Interviewer: The target is 5-hydroxyisourate hydrolase from Clupeocephala, possibly just one domain of it: MAELQAKHGITAMAGSASPLTTHVLNTATGVPGANMTLSLHRQDPLTSAWSLITTGITNADGRCPGLITTQMFTSGVYRLHFDTAQYWQSMEETCFYPYVEIVFTINDPGKKHHVPLLLSRFSYSTYRGS

The starting design is a 92-residue minibinder: QNKIDKLFKKFRKLFKKLQKLLKENDADTIVITVFPDAIENFDISTLIEIIQSQIIVFKILIKFTDGEEIKKVIKELIKILKKMLKLLKKIS

Folding the sequences together gives this model.
């Protein structure tokens, strides 16, 4: 199952413009959350099934360029999944949240959307920017 | 300590005001914070970490928030958190 899901996803590409962006910040230390695995899914409005759009890893700035192309970015329900356990384990620490999912609705895909993760071991925050 | 409880109650009241202001201004910015409802279940060192992290979050939100009233409320939230932090550090 994991191999089939990886074959249907698109790895995020550096340098690609994206109407949807994210940013991981480690708020325990104030530095970017680098090297965190994430994925983007879109929900089928008829079946409610989640289809993989992109997998990626945050870069040194805590960002993941190229999450989705303008052509693929349509109105609908999306989900960002952050592998927070993998991130904290790499620093030999634990997190209360084994993963974090942010589910959001896009009504106007012609606008830029920014959906960041501000993360500590016991709390997280998000906001919607443009 | 009774001062810390008062500050936490003031913080929660003001945070509800922030959420209301964001809704009323039809802002493109929505803030979701997962923060404990009760602080009694955490040791002092953990509380210090949570409060320090929350201060960083609010400093970031000021940068991306429009409106002077909303920024003023966020600044007040930071002041309350800093007071709590100072008190907790004295007893740690």
């Amino acid at each position: 199952m994991a191999e089939l899901q990886a074959k249907h996803g698109i790895t995020a590409m550096a340098g690609s413009a994206s109407p949807l962006t994210t940013h991981v910040l480690n708020t325990a230390t104030g530095v970017p959350g680098a090297n965190m695995t994430l994925s983007l899914h879109r929900q089928d409005p008829l079946t409610s099934a989640w289809s993989l759009i992109t997998t990626g890893i945050t870069n040194a700035d805590g960002r993941c360029p190229g999450l989705i192309t303008t052509q693929m970015f349509t109105s609908g329900v999306y989900r960002l999944h952050f592998d927070t356990a993998q991130y904290w384990q790499s620093m030999e620490e634990t997190c209360f949240y084994p993963y974090v999912e942010i589910v959001f609705t896009i009504n106007d895909p012609g606008k830029k959307h920014h959906v960041p993760l501000l993360l500590s071991r016991f709390s997280y925050s998000t906001y919607r920017g443009s | 300590q009774n001062k810390i409880d008062k500050l936490f109650k003031k913080f929660r009241k003001l945070f509800k005001k922030l959420q209301k202001l964001l809704k009323e201004n039809d802002a493109d910015t929505i803030v979701i914070t997962v923060f404990p409802d009760a602080i009694e279940n955490f040791d002092i060192s953990t509380l210090i970490e949570i409060i320090q992290s929350q201060i960083i979050v609010f400093k970031i939100l000021i940068k991306f928030t429009d409106g002077e009233e909303i920024k003023k409320v966020i600044k007040e939230l930071i002041k309350i958190l800093k007071k709590m932090l100072k008190l907790l550090k004295k007893i740690s």

How does it sit?

Designer: Every structure and effect here is a model's prediction, plausible but unverified by measurement. The binder's first strand pairs with a target strand, I32 with target T126 and V34 with Y124, while T33 hydrogen-bonds to S125. Its third helix lies alongside. There, T46 and I50 touch target F122, E49 forms a salt bridge with R121, S53 hydrogen-bonds to T27, and I56, V57, I60, L61 and F64 cover target T27, L118 and Y127.

Interviewer: Do I32P, T46S and E49L together strengthen binding?

Designer: No, predicted binding gets weaker, and the model cannot place the binder reliably. Proline lacks the backbone NH for pairing with target T126, and leucine cannot form the salt bridge with R121. Either could matter.

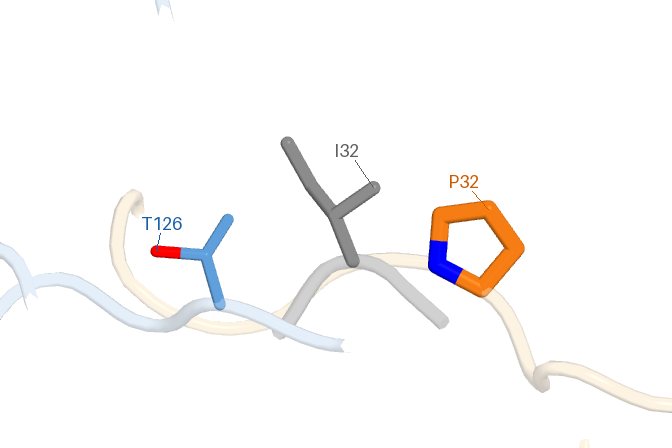
I32P near target T126, overlaid on the earlier pose, with the old side chain gray, the new one orange and target residues blue. These views use one predicted model apiece and draw its polar contacts as dashes; the text goes by what most predictions agree on, which may be fewer bonds.

Interviewer: Does I32E alone cost us anything?

Designer: Yes, binding is predicted to drop, with no dependable pose. Isoleucine rests against target T126, and this design may rely on that nonpolar contact.

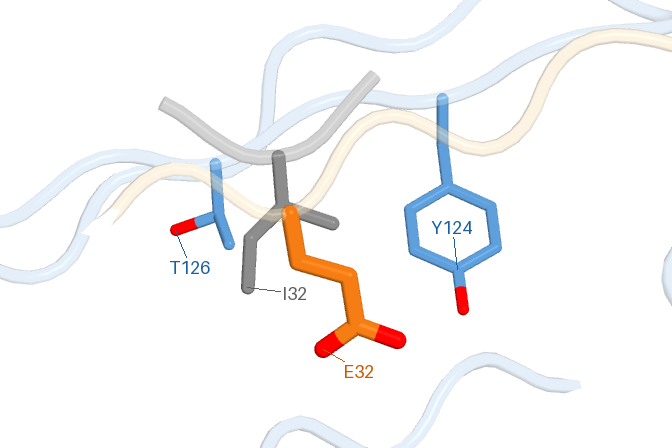
I32E beside target Y124 and T126.

Interviewer: Would a design with I30S, T33Q and V34I bind more tightly or more loosely than the reference, our best so far?

Designer: More loosely, the model says, and its placement is uncertain. T33's hydrogen bond to target S125 and V34's fit against Y97 and Y124 are both at stake, so I can't single out a cause.

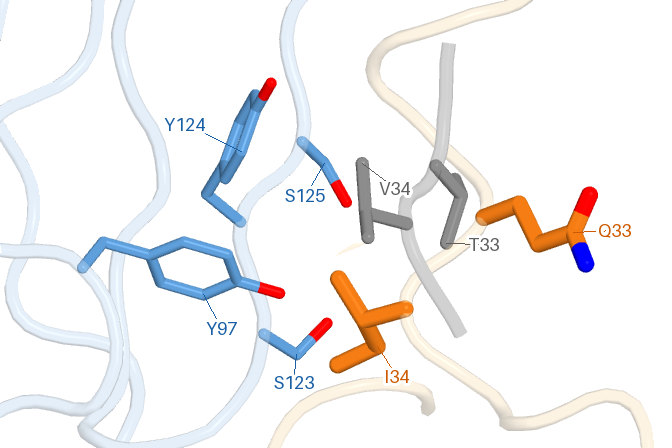
V34I and T33Q overlaid on the earlier pose, with target Y97, S123, Y124 and S125.

Interviewer: Does the T29E, I50Y and F64I design lose affinity?

Designer: No, predicted affinity is preserved, and the reference stays. E29 gains a salt bridge and backbone pairing with target R128, Y50 shifts from F122 to S123, and I64 still meets Y127. But binder I60 and L61 leave Y127, so gains and losses may cancel.

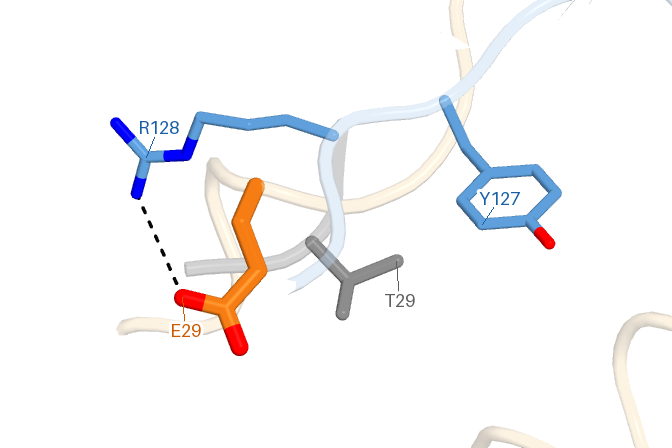
T29E with target Y127 and R128.

Interviewer: I'm thinking about V34Y with V57A. Worth it?

Designer: Not for binding; little change is expected, so neither is kept. Y34 loses valine's pairing with target Y124, A57 hardly reaches T27, L118 or S125, and binder S53 loses its bond to T27. The contacts don't explain why that costs so little.

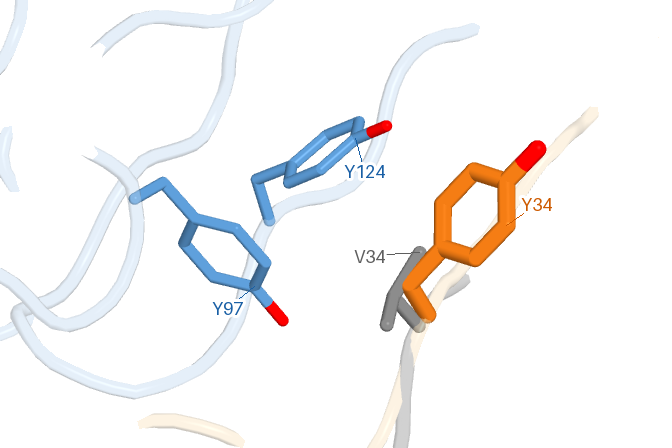
V34Y with target Y97 and Y124.

Interviewer: Do E49L and S53K strengthen binding?

Designer: No, modelled binding weakens, and no convincing pose emerges. Leucine gives up the salt bridge to target R121, while a long, positive lysine replaces the small serine bonded to T27. Crowding or lost polar contacts could be responsible.

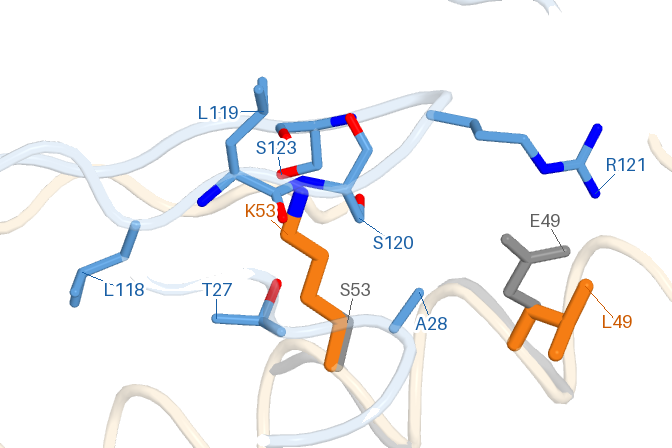
S53K and E49L overlaid on the earlier pose, with target T27, A28, L118, L119, S120, R121 and S123.

Interviewer: Is there a cost to I30V with I50R?

Designer: Yes, a predicted loss, with the docking unresolved. I30 only grazes the target, whereas I50 lies against target F122. Arginine there would bring positive charge near target R121, a plausible but untested explanation.

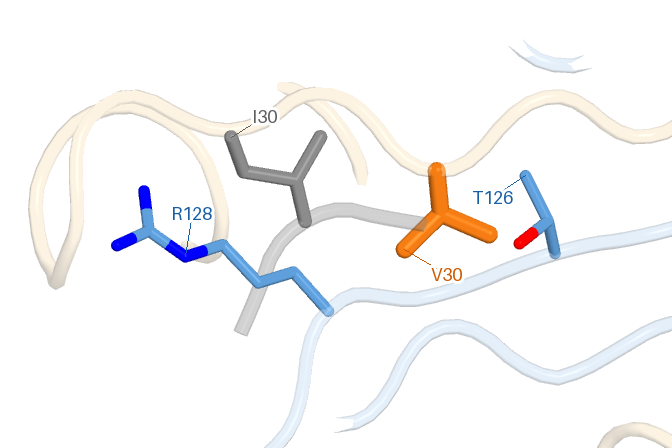
I30V overlaid on the earlier pose, with target T126 and R128.

Interviewer: With E49Q, I56T and I60V, is binding tighter or looser than the reference?

Designer: Looser in the prediction, unfortunately, and there is no trustworthy pose. Glutamine removes the charge facing target R121, and the smaller residues offer less nonpolar surface to T27, L118 and Y127. Their effects can't be separated.

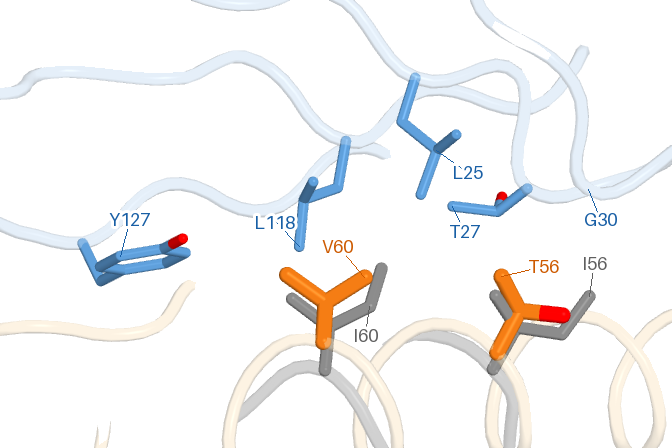
I60V and I56T with target L25, T27, G30, L118 and Y127.

Interviewer: Does the T29V and F64Q design lose affinity?

Designer: No, it gains predicted affinity and becomes the reference. V29 just brushes target R128, Q64 lies against Y127 as phenylalanine did, and binder L61 loses its contact there. These contacts don't account for the gain.

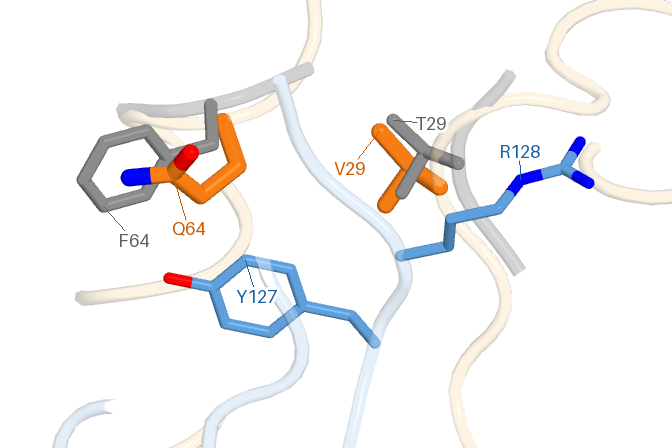
T29V and F64Q with target Y127 and R128.

Interviewer: Is I60A worth making?

Designer: Probably not; binding is predicted to fall, and the pose becomes unreliable. In the reference, I60 reaches target L25, L118 and Y127. Alanine is presumably too short to cover that hydrophobic patch.

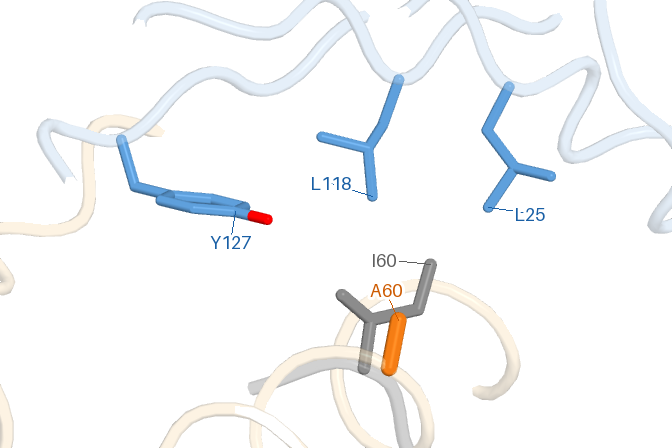
I60A with target L25, L118 and Y127.

Interviewer: Does I30W strengthen binding?

Designer: Yes, it strengthens predicted binding, and we carry it forward. Isoleucine only skims this region, but tryptophan presses against target F104, T126, Y127 and R128 and pairs with R128's backbone. Binder D28 gains a salt bridge to target K111 and V31 meets Y127, although V57 leaves T27. The broad ring seems to anchor this end of the strand.

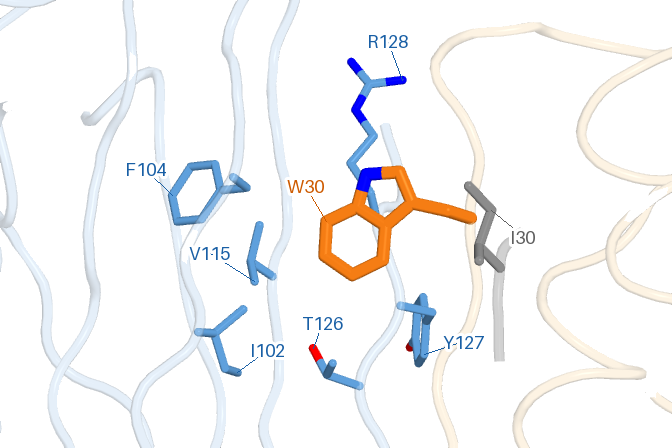
I30W with target I102, F104, V115, T126, Y127 and R128.

Interviewer: Does V34H cost us anything?

Designer: No, it gains binding in the model and is the new reference. Histidine keeps valine's packing on target Y97 and Y124 and the backbone pairing with Y124, while adding hydrogen bonds to Y97. A ring with polar atoms plausibly suits these tyrosines.

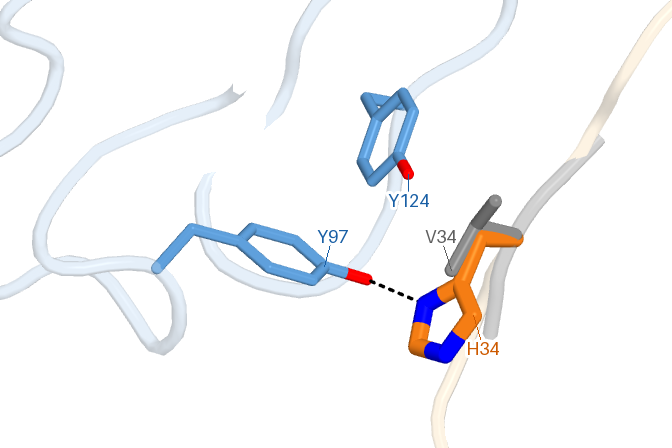
V34H with target Y97 and Y124.

Interviewer: Would W30T with T46I bind more tightly or more loosely?

Designer: Far more loosely, by prediction. I46 still touches target F122, but T30 loses tryptophan's reach to I102, F104 and V115 and its pairing with R128. Binder D28, V31 and I32 shed contacts too. Given the gain from I30W alone, removing the ring is the likelier cause.

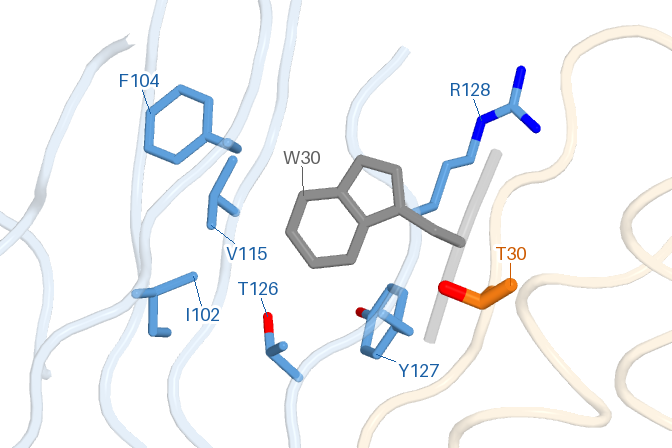
W30T with target I102, F104, V115, T126, Y127 and R128.

Interviewer: Does the E49Q and V57T design lose affinity?

Designer: Yes, a great deal of predicted affinity is lost. Q49 has no lasting contact where glutamate bridged to target R121, and T57 keeps L118 but leaves S125. Binder D28, V31 and Q54 also lose contacts. I suspect the missing charge, though a hydroxyl beside target L118 may hurt too.

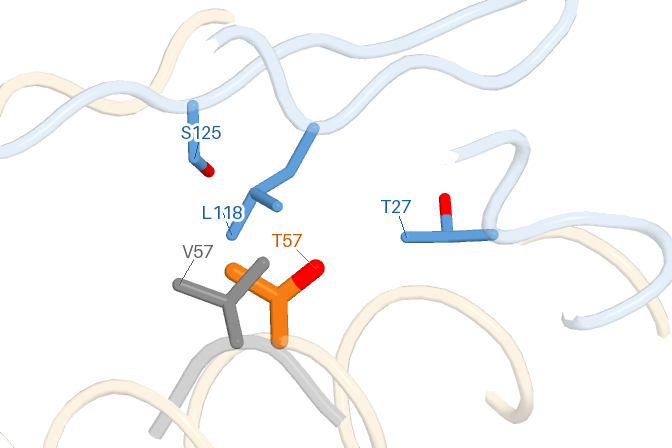
V57T with target T27, L118 and S125.

Interviewer: What about I32E, F42R and I56V together? Worth it?

Designer: Probably, yes. A gain is predicted, and all three enter the reference. E32 keeps the backbone pairing with target T126 but loses the packing, R42 gives up phenylalanine's contact with F122, and V56 stays on T27. Binder H34 also loses its side-chain contacts with Y97. These losses don't explain the improvement. I32E alone hurt the starting design, so its effect may depend on the surrounding sequence.

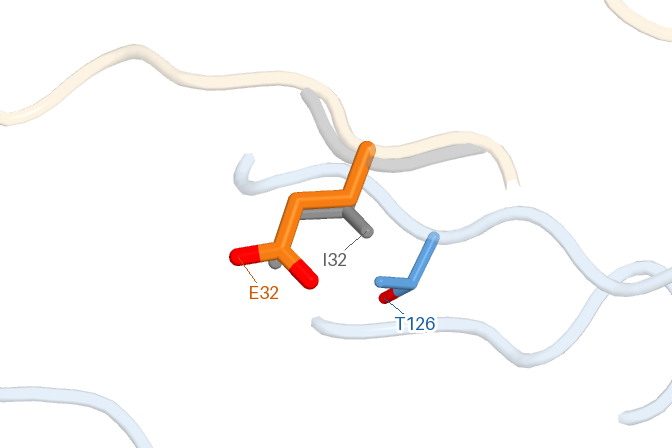
I32E with target T126.

Interviewer: Does D28E strengthen binding?

Designer: No, computed binding stays about the same, so D28 remains. Aspartate hydrogen-bonds to target N107 and forms a salt bridge with K111. The longer glutamate trades both for a backbone hydrogen bond with R128, apparently an even exchange.

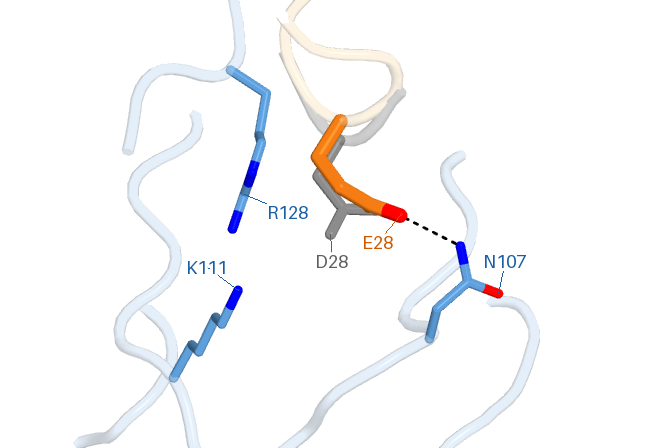
D28E with target N107, K111 and R128.

Interviewer: Do E49K, V57T and I60A cost us anything?

Designer: Yes, the predicted loss is large. K49 touches target F122 but puts a positive charge beside R121, replacing attraction with likely repulsion. T57 retains L118 and S125, A60 scarcely reaches L118, and binder S53 loses its bond to S123. Since I60A hurt by itself, the charge reversal may be only part of it.

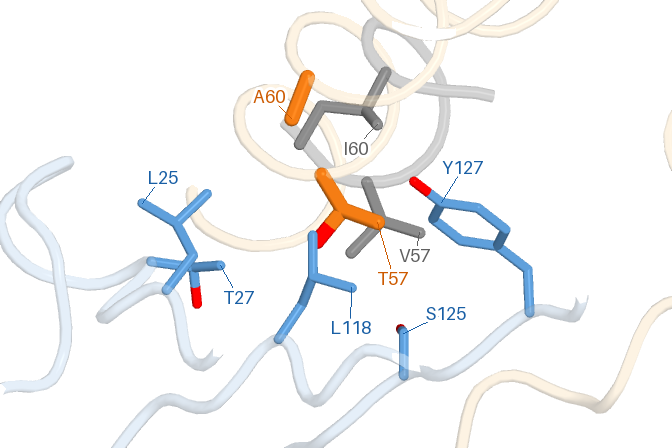
V57T and I60A with target L25, T27, L118, S125 and Y127.

Interviewer: Which design comes out best overall?

Designer: The one carrying T29V, I30W, I32E, V34H, F42R, I56V and F64Q. It is predicted to bind far better than the start, with a confidently modelled interface: QNKIDKLFKKFRKLFKKLQKLLKENDADVWVETHFPDAIENRDISTLIEIIQSQIVVFKILIKQTDGEEIKKVIKELIKILKKMLKLLKKIS

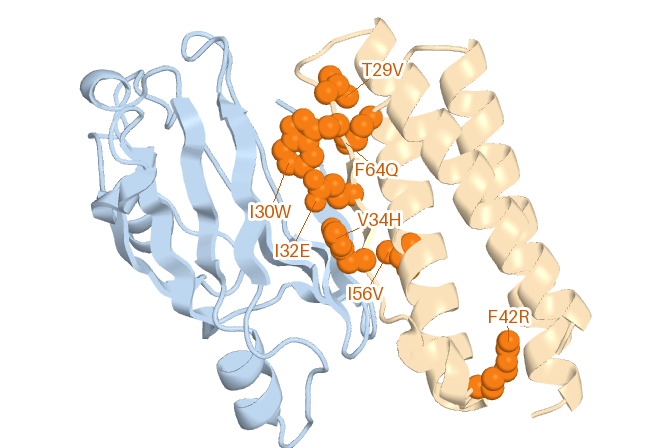
The final complex, target pale blue and binder pale orange, with side chains that differ from the start as orange spheres.

Interviewer: So what does this target want from a binder?

Designer: The predictions favor backbone pairing from binder positions 30, 32 and 34 to target R128, T126 and Y124. They favor tryptophan at 30, reaching target F104 and V115, and histidine at 34, beside Y97 and Y124. Each helps as a single substitution. Position 28 takes either acidic residue, and 32 can accept glutamate in the right setting.

On the helix, they favor glutamate at 49 facing target R121, a small hydrogen-bonding residue at 53 near T27, and isoleucine at 60 over L118, with nonpolar neighbors at 56 and 57. Every design replacing E49 fares worse, though each has other substitutions too.

They argue against alanine at 60 and, from combined substitutions only, against a small residue replacing W30, proline in the paired strand, threonine at 57, and positive charge at 49, 50 or 53.